# Fitting a minibinder to ribose 5-phosphate isomerase B

How does a small helical protein grip a surface where greasy side chains, charges and exposed backbone sit side by side? Covering nonpolar groups is generally favorable, but every polar group pulled out of water needs a new partner. That is the problem posed by a patch of helices and loops on bacterial ribose 5-phosphate isomerase B/allose 6-phosphate isomerase.

The target sequence: MKLAIGNDHVAVEMKNQIKAYLEEKGIEVIDVGTNSTERFNYPISGYKVAKLVASGKVDGGVLICGTGIGISLAANKVKGIRACACSEPYSAKLSKQHNNSNIIAFGARVIGIETAKMIVDEWLGAKYEGGRHQVRIDMISEIENTGHLKAADED

The starting design, a 77-residue minibinder that meets the target with three helices: GEEPPTVAEHRALYAEMEEVAENGLDPTPVRRKHRDLLRRQQRAQGYSEEEISEIVAMIAAYHRAMGNLLFDPSENS

The predicted pose of the binder on its target:
């Protein structure tokens, strides 16, 4: 398994801890983030991880900023990306099981390293369930590909 | 006080969150416990009470907008 990881300047320490944790589990990690605490624009890391995931060069990604929210929003602008920001591991598990998330995100100002490890563990251990969940993912893809959603436009 | 939540406290909370969600139980008590655990962690990291309030409010507003059951600050929505 191969993952990409990216961060902003707030999350340098947590990113390196999660990278080491993933490598300890035998996962290859492509780090496209920053190791400087100087101000770093989170959309850069969000974009780089998202492009690696969308191109199929990696199997998924991890994104870390102050809250996890902004970096996931940036990643979600890349076609094919389903990035989910979580502050606990149950939502991370469900993001894979129900939403087929391909990027998990969290905030270094929000959670500590133990919760971050639990988020990653639950996300990696979860399997997409398909079935009825695919209907909603197809709707997300329709919006992404066309800028419209027939179900909502038809009322 | 200033001590971060223990690994055991994290595990117990997250097991409770899963049980509540899987069994359709009232999530209000576990939402409070999770918010309190986050605040303890943030204090241990050195954030001021004002910074903690801003961080928690932003996360709650985001999850409320996304319809996340476990992080919605509205206990009855």
């Amino acid at each position: 398994m191969k993952l990409a990881i990216g961060n902003d300047h707030v999350a340098v320490e947590m990113k390196n801890q999660i990278k080491a944790y993933l490598e300890e589990k035998g996962i290859e990690v492509i780090d496209v983030g920053t190791n400087s605490t100087e101000r770093f624009n989170y959309p850069i890391s969000g974009y780089k991880v998202a492009k690696l995931v969308a191109s199929g060069k990696v199997d998924g990604g991890v994104l870390i900023c102050g809250t996890g929210i902004g970096i996931s929003l940036a990643a979600n602008k890349v076609k094919g990306i389903r990035a989910c920001a979580c502050s606990e591991p149950y939502s991370a598990k469900l993001s894979k099981q129900h939403n087929n998330s391909n990027i998990i995100a969290f905030g270094a100002r929000v959670i500590g390293i133990e919760t971050a490890k639990m988020i990653v563990d639950e996300w990696l251990g979860a399997k997409y369930e398909g079935g009825r969940h695919q209907v909603r993912i197809d709707m997300i893809s329709e919006i992404e590909n066309t800028g419209h959603l027939k179900a909502a436009d038809e009322d | 006080g200033e001590e971060p939540p223990t690994v055991a406290e994290h595990r117990a909370l997250y097991a409770e969150m899963e049980e509540v969600a899987e069994n359709g139980l009232d999530p209000t008590p576990v939402r409070r416990k999770h918010r309190d655990l986050l605040r303890r962690q943030q204090r241990a990291q050195g954030y001021s009470e004002e910074e903690i309030s801003e961080i928690v409010a932003m996360i709650a507003a985001y999850h409320r907008a996304m319809g996340n059951l476990l992080f919605d600050p509205s206990e009855n929505s």

All structures and binding effects here are computed, and it would take experiments to confirm them. Each mutant is made from the best design so far, called the parent, and compared with it.

## Helix 3 and the target's loops

What happens when binder Ile55 changes to Met and His63 to Gln? On helix 3, Ile55 rests against target Arg109 and Val110, while His63 grazes target Ala85 and Ser87. The mutant scores below the parent. Met55 keeps Arg109 but loses Val110, and Gln63 only brushes Ser87. The lost nonpolar contact may be the cost, though either edit could be responsible.

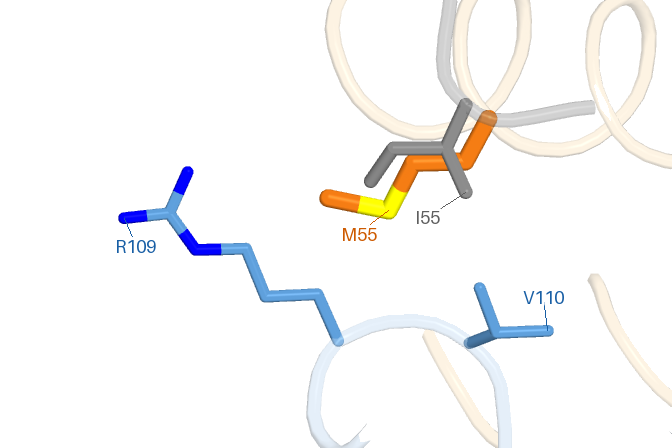
Ile55 to Met, with the old side chain in gray, the new one in orange, and target Arg109 and Val110 in blue. In every panel, a dashed line is a polar contact in that particular model; some don't hold up in repeat predictions, and the text doesn't count them.

What if Ile55 to Met comes with Met58 to Ile instead? Binder Met58, a turn along the helix, lies against target Thr67. Predicted binding is again weaker, and the starting design stays. The mutant cannot be placed reliably on the target, so there are no contacts to explain why.

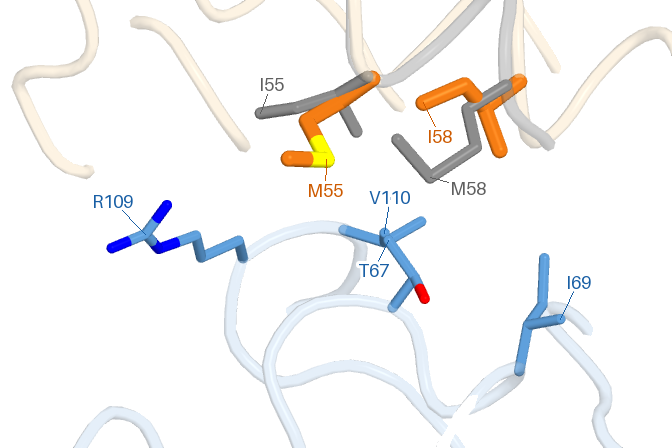
Ile55 to Met and Met58 to Ile, near target Thr67, Ile69, Arg109 and Val110.

How does the binder take two smaller side chains, Gln41 to Asn and Ile59 to Thr? Gln41 on helix 2 touches target Ile111 and Gly112, and Ile59 on helix 3 touches target Ile69 and Val110. Predicted affinity increases, and both edits carry forward. Asn41 only skims Gly112, while Thr59 meets target Thr67 and Val110. Helix 1 gains packing against target Tyr90, Glu114 and Met118, although some hydrogen bonds disappear. The benefit may come from the whole binder settling differently.

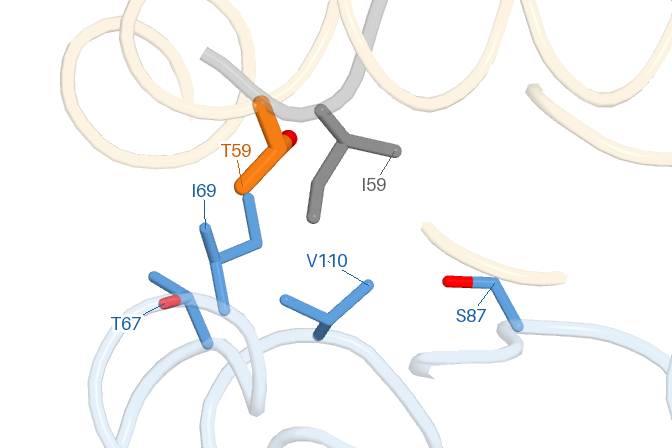
Ile59 to Thr, with target Thr67, Ile69, Ser87 and Val110.

## Where helices 1 and 2 meet the target

What comes of two nonpolar replacements, His10 to Leu and Gln42 to Met? In the parent, His10 on helix 1 lies against target Glu114, Thr115 and Met118, and Gln42 on helix 2 hydrogen-bonds to the backbone of target Arg109. Computed binding goes up, making this the new parent. Leu10 contacts Met118 and Met42 contacts target Val110, both plausible hydrophobic matches. Binder Asn41 and Gln45 also gain hydrogen bonds to the target backbone at Val110 and Ala108, which may matter as much.

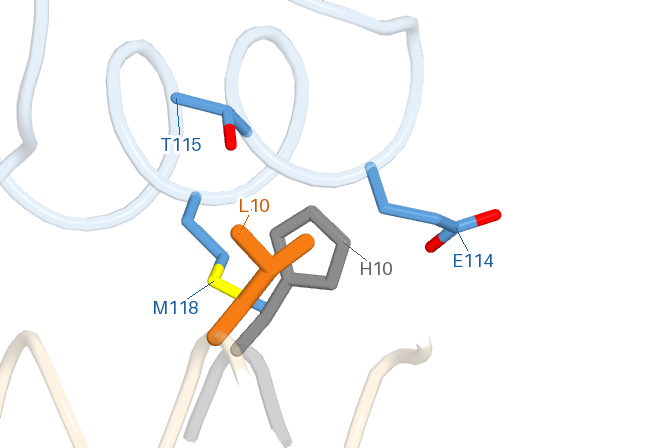
His10 to Leu, beside target Glu114, Thr115 and Met118.

And Ala21 to Gly with His34 to Leu? Binder Ala21 touches target Tyr90 from helix 1. His34, on helix 2, sits against target Ser87 and Glu88 and hydrogen-bonds to the Ser87 backbone. Predicted binding is about the same, so the parent stays. Leu34 keeps only Glu88 and Gly21 hardly reaches Tyr90, but new hydrogen bonds from binder Glu22 and Gln45 may compensate.

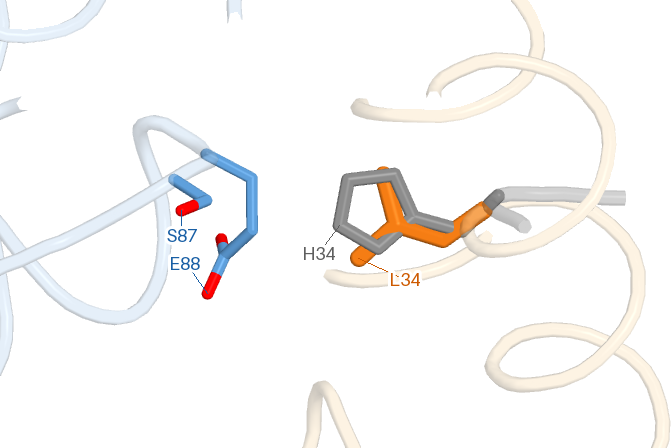
His34 to Leu, next to target Ser87 and Glu88.

What about Asn41 to Asp together with Gln45 to Tyr? These helix 2 amides bond to the target backbone at Val110 and Ala108, respectively, and Asn41 also touches target Ile111. The mutant scores far below the parent and has no dependable bound structure. Aspartate's side chain cannot donate a hydrogen bond as an amide can, and tyrosine is bulkier and stiffer than glutamine, so either might spoil the fit to this loop.

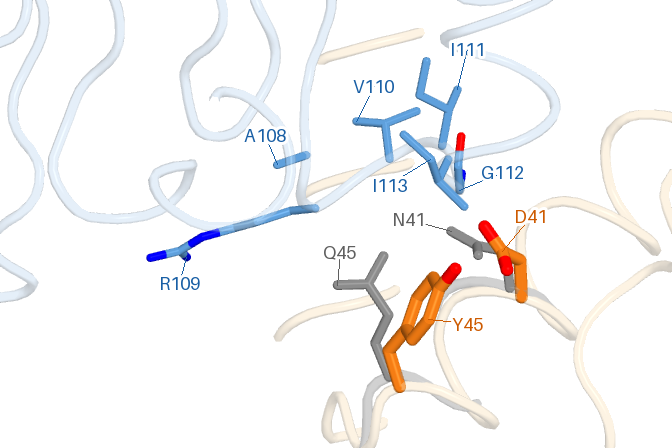
Asn41 to Asp and Gln45 to Tyr, laid onto the parent's pose beside target Ala108 through Ile113.

What do aromatic rings do, with Ala21 to Tyr and Met58 to Tyr? Binder Ala21 contacts target Tyr90, while Met58 now only grazes target Thr67 and Ile69. Computed binding holds roughly level, and neither edit is kept. Tyr21 lies against Tyr90, and Tyr58 reaches both Thr67 and Ile69. There seems to be room at both sites, but filling it brings no net gain.

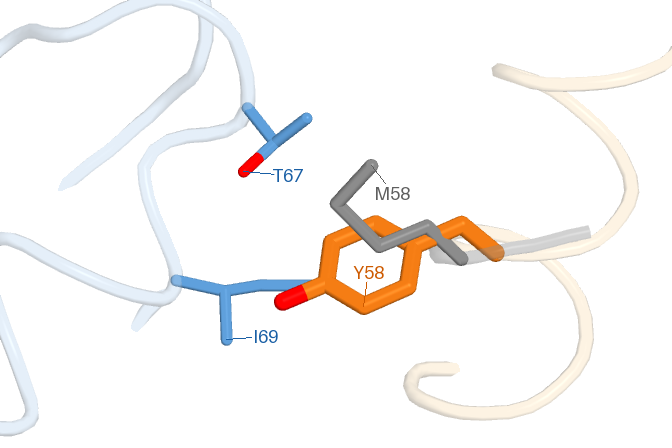
Met58 to Tyr, with target Thr67 and Ile69.

## Around target Met118 and Val110

How do Leu10 to Ile and Leu38 to Lys fare? Binder Leu10 touches target Met118, and Leu38 on helix 2 touches target Val110. Predicted affinity decreases. Both new residues keep the same partners, so the contacts alone offer no explanation. One possibility is the cost of putting lysine's charge beside a nonpolar valine. Another is isoleucine's weaker preference for helices.

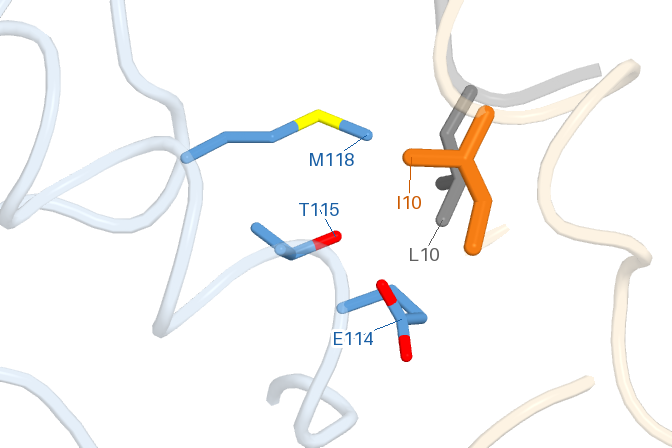
Leu10 to Ile, near target Glu114, Thr115 and Met118.

What follows from pairing Tyr47 to Phe with Ile55 to Met? Tyr47, in the binder loop after helix 2, and Ile55 both lean on target Arg109. The mutant scores about level with the parent and is set aside. Both replacements still touch Arg109, suggesting that the tyrosine hydroxyl is dispensable. Ile55 has already lost its hold on target Val110 in this parent, which may be why methionine is tolerated here.

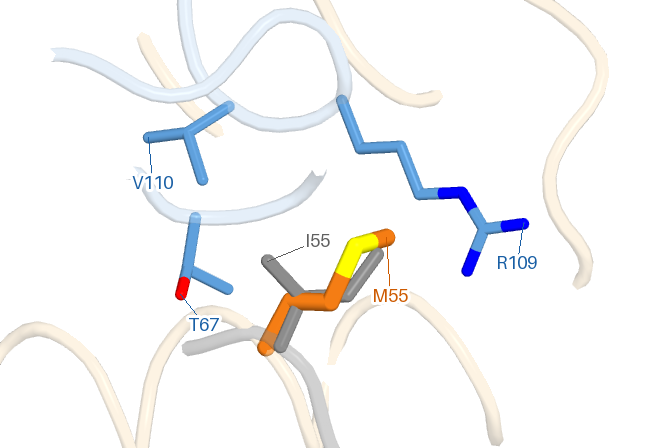
Ile55 to Met, alongside target Thr67, Arg109 and Val110.

What if one ring is added and another removed, through Leu10 to Phe and Phe71 to Gly? Binder Leu10 contacts target Met118, while Phe71, in the binder's tail, has no consistent target partner. Predicted binding is much weaker. Phe10 loses Met118 and merely brushes target Thr115, Gly71 makes no steady contact, and binder Asn41 slips off target Ile111. The ring may fit poorly at position 10, or glycine may loosen the tail.

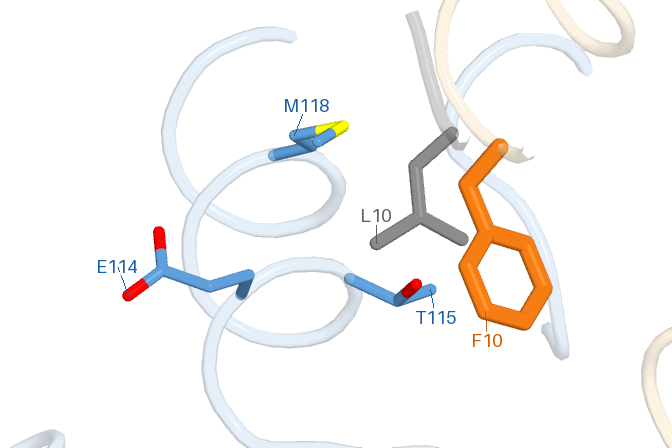
Leu10 to Phe, with target Glu114, Thr115 and Met118.

How does helix 1 respond to Leu10 to Val and Tyr14 to Arg? Leu10 touches target Met118, while Tyr14 spans target Glu88, Pro89, Thr115 and Met118 and hydrogen-bonds to Thr115. Predicted affinity is essentially unchanged, and the parent stands. Val10 takes over Pro89, Thr115 and Met118. Arg14 lies along target Pro89 and Tyr90 and forms a salt bridge with target Glu122, but also nears the like charge of target Lys93. Gains and losses appear to cancel.

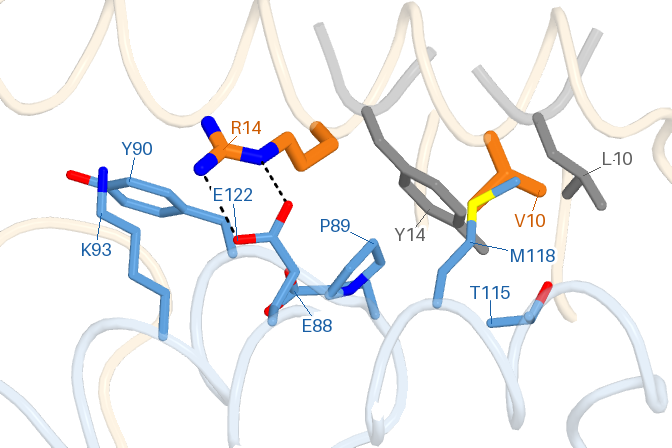
Tyr14 to Arg and Leu10 to Val, with target residues including Pro89, Tyr90, Lys93, Met118 and Glu122.

## The ends of helix 1 and the patch at target Ile69

What is the effect of Val7 to Leu with Glu22 to Ile? At opposite ends of helix 1, Val7 touches target Glu114, and Glu22 rests on and hydrogen-bonds to target Tyr90. Computed binding hardly moves, so the pair is dropped. Leu7 keeps Glu114, Ile22 only skims Tyr90, and binder Leu10 loses target Met118. The Glu22 side-chain bond seems not to be essential.

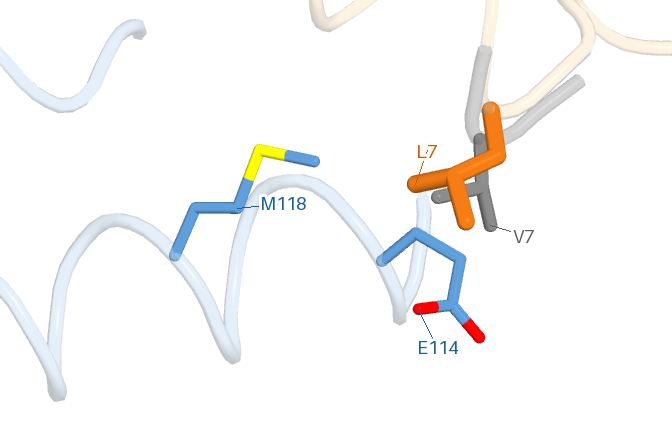
Val7 to Leu, beside target Glu114 and Met118.

What happens with four edits at once: Val7 to Leu, Ala21 to Gly, Met58 to Glu and Thr59 back to Ile? Binder Val7 and Ala21 touch target Glu114 and Tyr90, respectively. Met58 and Thr59 only graze target Thr67 and Ile69, with Thr59 also brushing target Val110. The mutant is predicted to bind better and becomes the parent.

Glu58 hydrogen-bonds to Thr67 and lies against it and Ile69, while Ile59 settles on Val110. Leu7 keeps Glu114. Gly21 makes little contact, but the neighboring Glu22 backbone gains a bond to Tyr90. Binder Gln45 adds a bond to the backbone of target Arg109, and Leu10 eases off target Met118. Since Leu7 and Gly21 each appear in earlier neutral mutants, the helix 3 pair is a plausible source of the gain, though no edit is isolated.

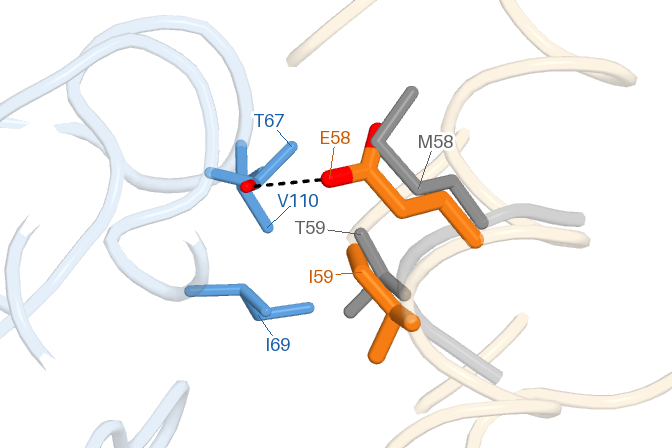
Met58 to Glu and Thr59 to Ile, with target Thr67, Ile69 and Val110.

How about edits on all three helices: Leu7 to Ile, Met17 to Glu, Gln45 to Tyr and Tyr62 to Phe? Leu7 touches target Glu114, Met17 touches target Glu88, Gln45 bonds to the target backbone at Ala108 and Arg109, and Tyr62 covers target Ile69 and Ala85. Computed binding goes down sharply, and no trustworthy complex emerges. Glu17 may repel Glu88. Tyr45 is also suspect, being shared with an earlier large drop, but it is never tested alone.

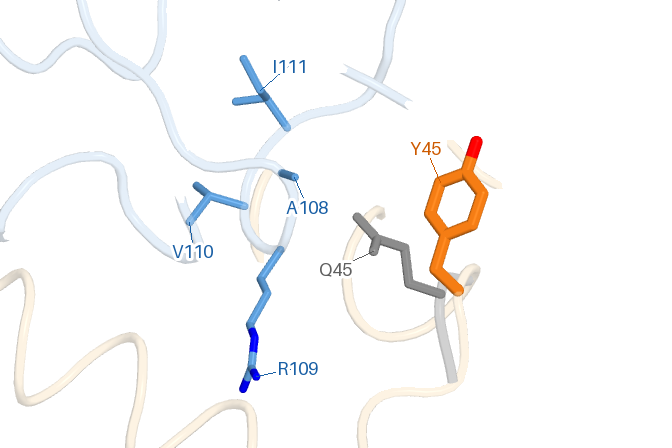
Gln45 to Tyr, overlaid on the parent's pose near target Ala108, Arg109, Val110 and Ile111.

Where do Leu7 to Phe, Leu10 to Val, Gly21 to Pro and Phe71 to Met lead? Binder Leu7 contacts target Glu114, Leu10 skims target Glu114, Thr115 and Met118, Gly21 grazes target Tyr90, and Phe71 now rests on target Glu88 and Tyr90. The mutant scores far below the parent. All four new side chains touch the target, but binder Tyr14 shifts from Glu88 and Thr115 toward Tyr90 and target Glu122. Proline, which lacks a backbone NH, may distort helix 1, or the new packing by Phe7 and Val10 around Met118 may displace Tyr14.

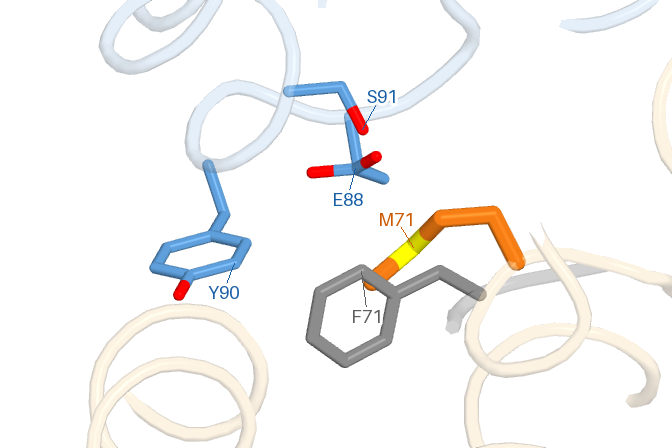
Phe71 to Met, near target Glu88, Tyr90 and Ser91.

## The rim and the center of the interface

What about Leu25 to Glu and Leu37 to Met? Leu25 sits in a binder loop and Leu37 on helix 2, and neither has a lasting target contact. Predicted binding is about the same, and the parent is retained. Binder Leu38 picks up target Ser87, but both new side chains stay off the target, which probably explains the lack of change.

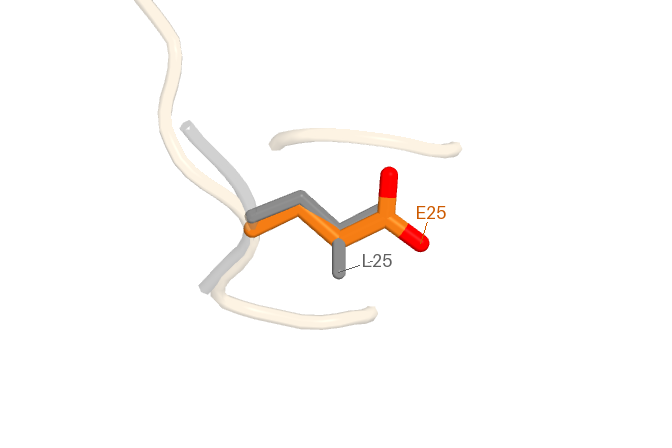
Leu25 to Glu, with no target residue close enough to draw.

How do Gln45 to Arg and Glu58 to Asp compare with the parent? Binder Gln45 bonds to the backbone of target Ala108 and Arg109, while Glu58 bonds to target Thr67 and touches target Ile69. The mutant is predicted to bind worse. Arg45 bonds to the target backbone at Ala108 and Ile111, and binder Asn41 loses its Ile111 contact. Asp58 loses Thr67 and only brushes Ile69. Being one carbon shorter, it may lack the reach, though Arg45 could share the blame.

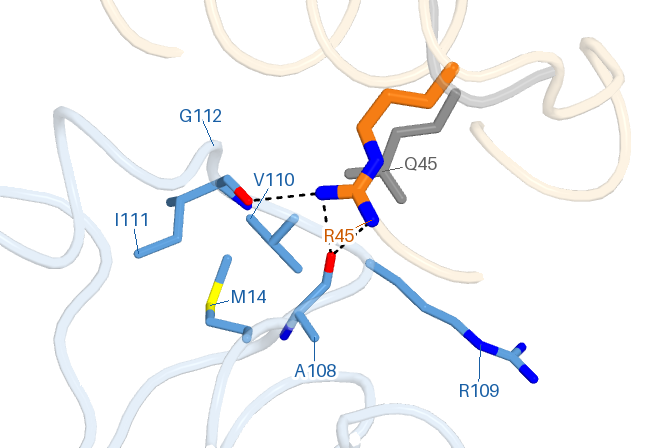
Gln45 to Arg, with target Met14 and Ala108 through Gly112.

What results from Leu10 to His with Tyr14 to Trp? Binder Leu10 lightly touches target Glu114, Thr115 and Met118, while Tyr14 covers target Glu88, Pro89, Thr115 and Met118 and bonds to Thr115. Predicted affinity decreases steeply. His10 now bonds to Thr115, Trp14 keeps only Glu88 and Pro89, and binder Leu7 loses Glu114. Histidine is the starting residue at position 10, so a poor fit of the larger ring at 14 seems the likelier cause.

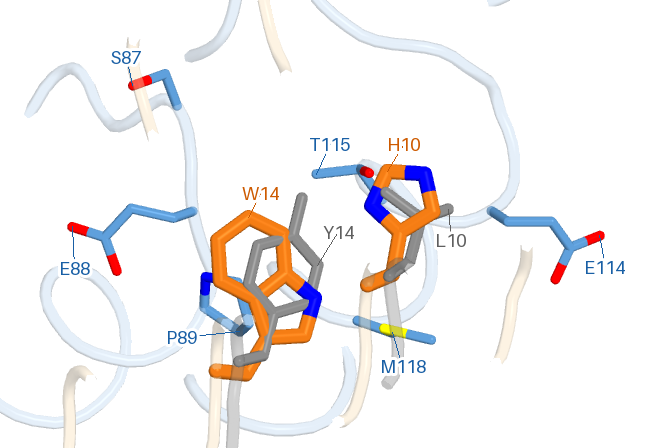
Tyr14 to Trp and Leu10 to His, with target residues including Glu88, Pro89, Thr115 and Met118.

## What this target wants from a binder

The best design overall is the mutant that introduces Leu7, Gly21 and Glu58 and restores Ile59. It inherits Leu10, Asn41 and Met42, has a confidently modelled interface, and is predicted to bind far better than the start.

Its sequence: GEEPPTLAELRALYAEMEEVGENGLDPTPVRRKHRDLLRRNMRAQGYSEEEISEIVAEIAAYHRAMGNLLFDPSENS

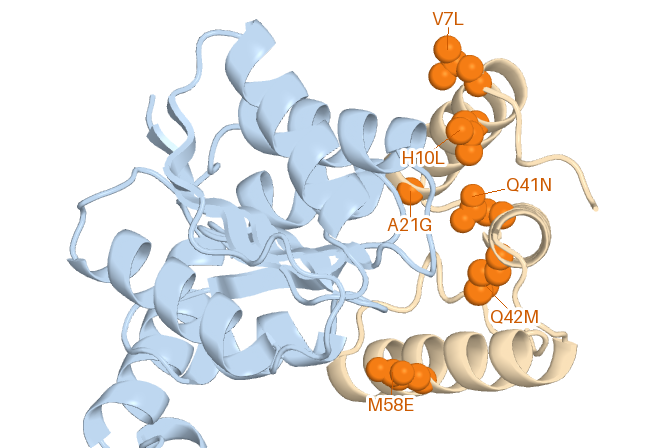
The final complex, with the target in pale blue, the binder in pale orange and side chains that differ from the start as orange spheres.

Because edits come in groups, preferences at single positions are inferences. On binder helix 1, the predictions favor Tyr14 spanning target Glu88, Pro89, Thr115 and Met118, although arginine is tolerated alongside Val10. They also favor an aliphatic residue at position 10. Binder Met17 covers Glu88, and Glu18 pairs with target Lys93.

On helix 2, they favor neutral amides at 41 and 45 that bond to the target backbone from Ala108 to Val110, with nonpolar Leu38 beside them. On helix 3, they favor glutamate at 58 to reach target Thr67, with Ile55, Ile59 and Tyr62 covering target Arg109, Val110 and Ile69.

The predictions disfavor mutants carrying Phe10 or Trp14, proline at 21, tyrosine at 45, a shorter acid at 58, or new charges at 17, 38 or 41. The best modelled fit pairs nonpolar side chains with the target's nonpolar spots and offers its loops hydrogen-bonding groups of matching length.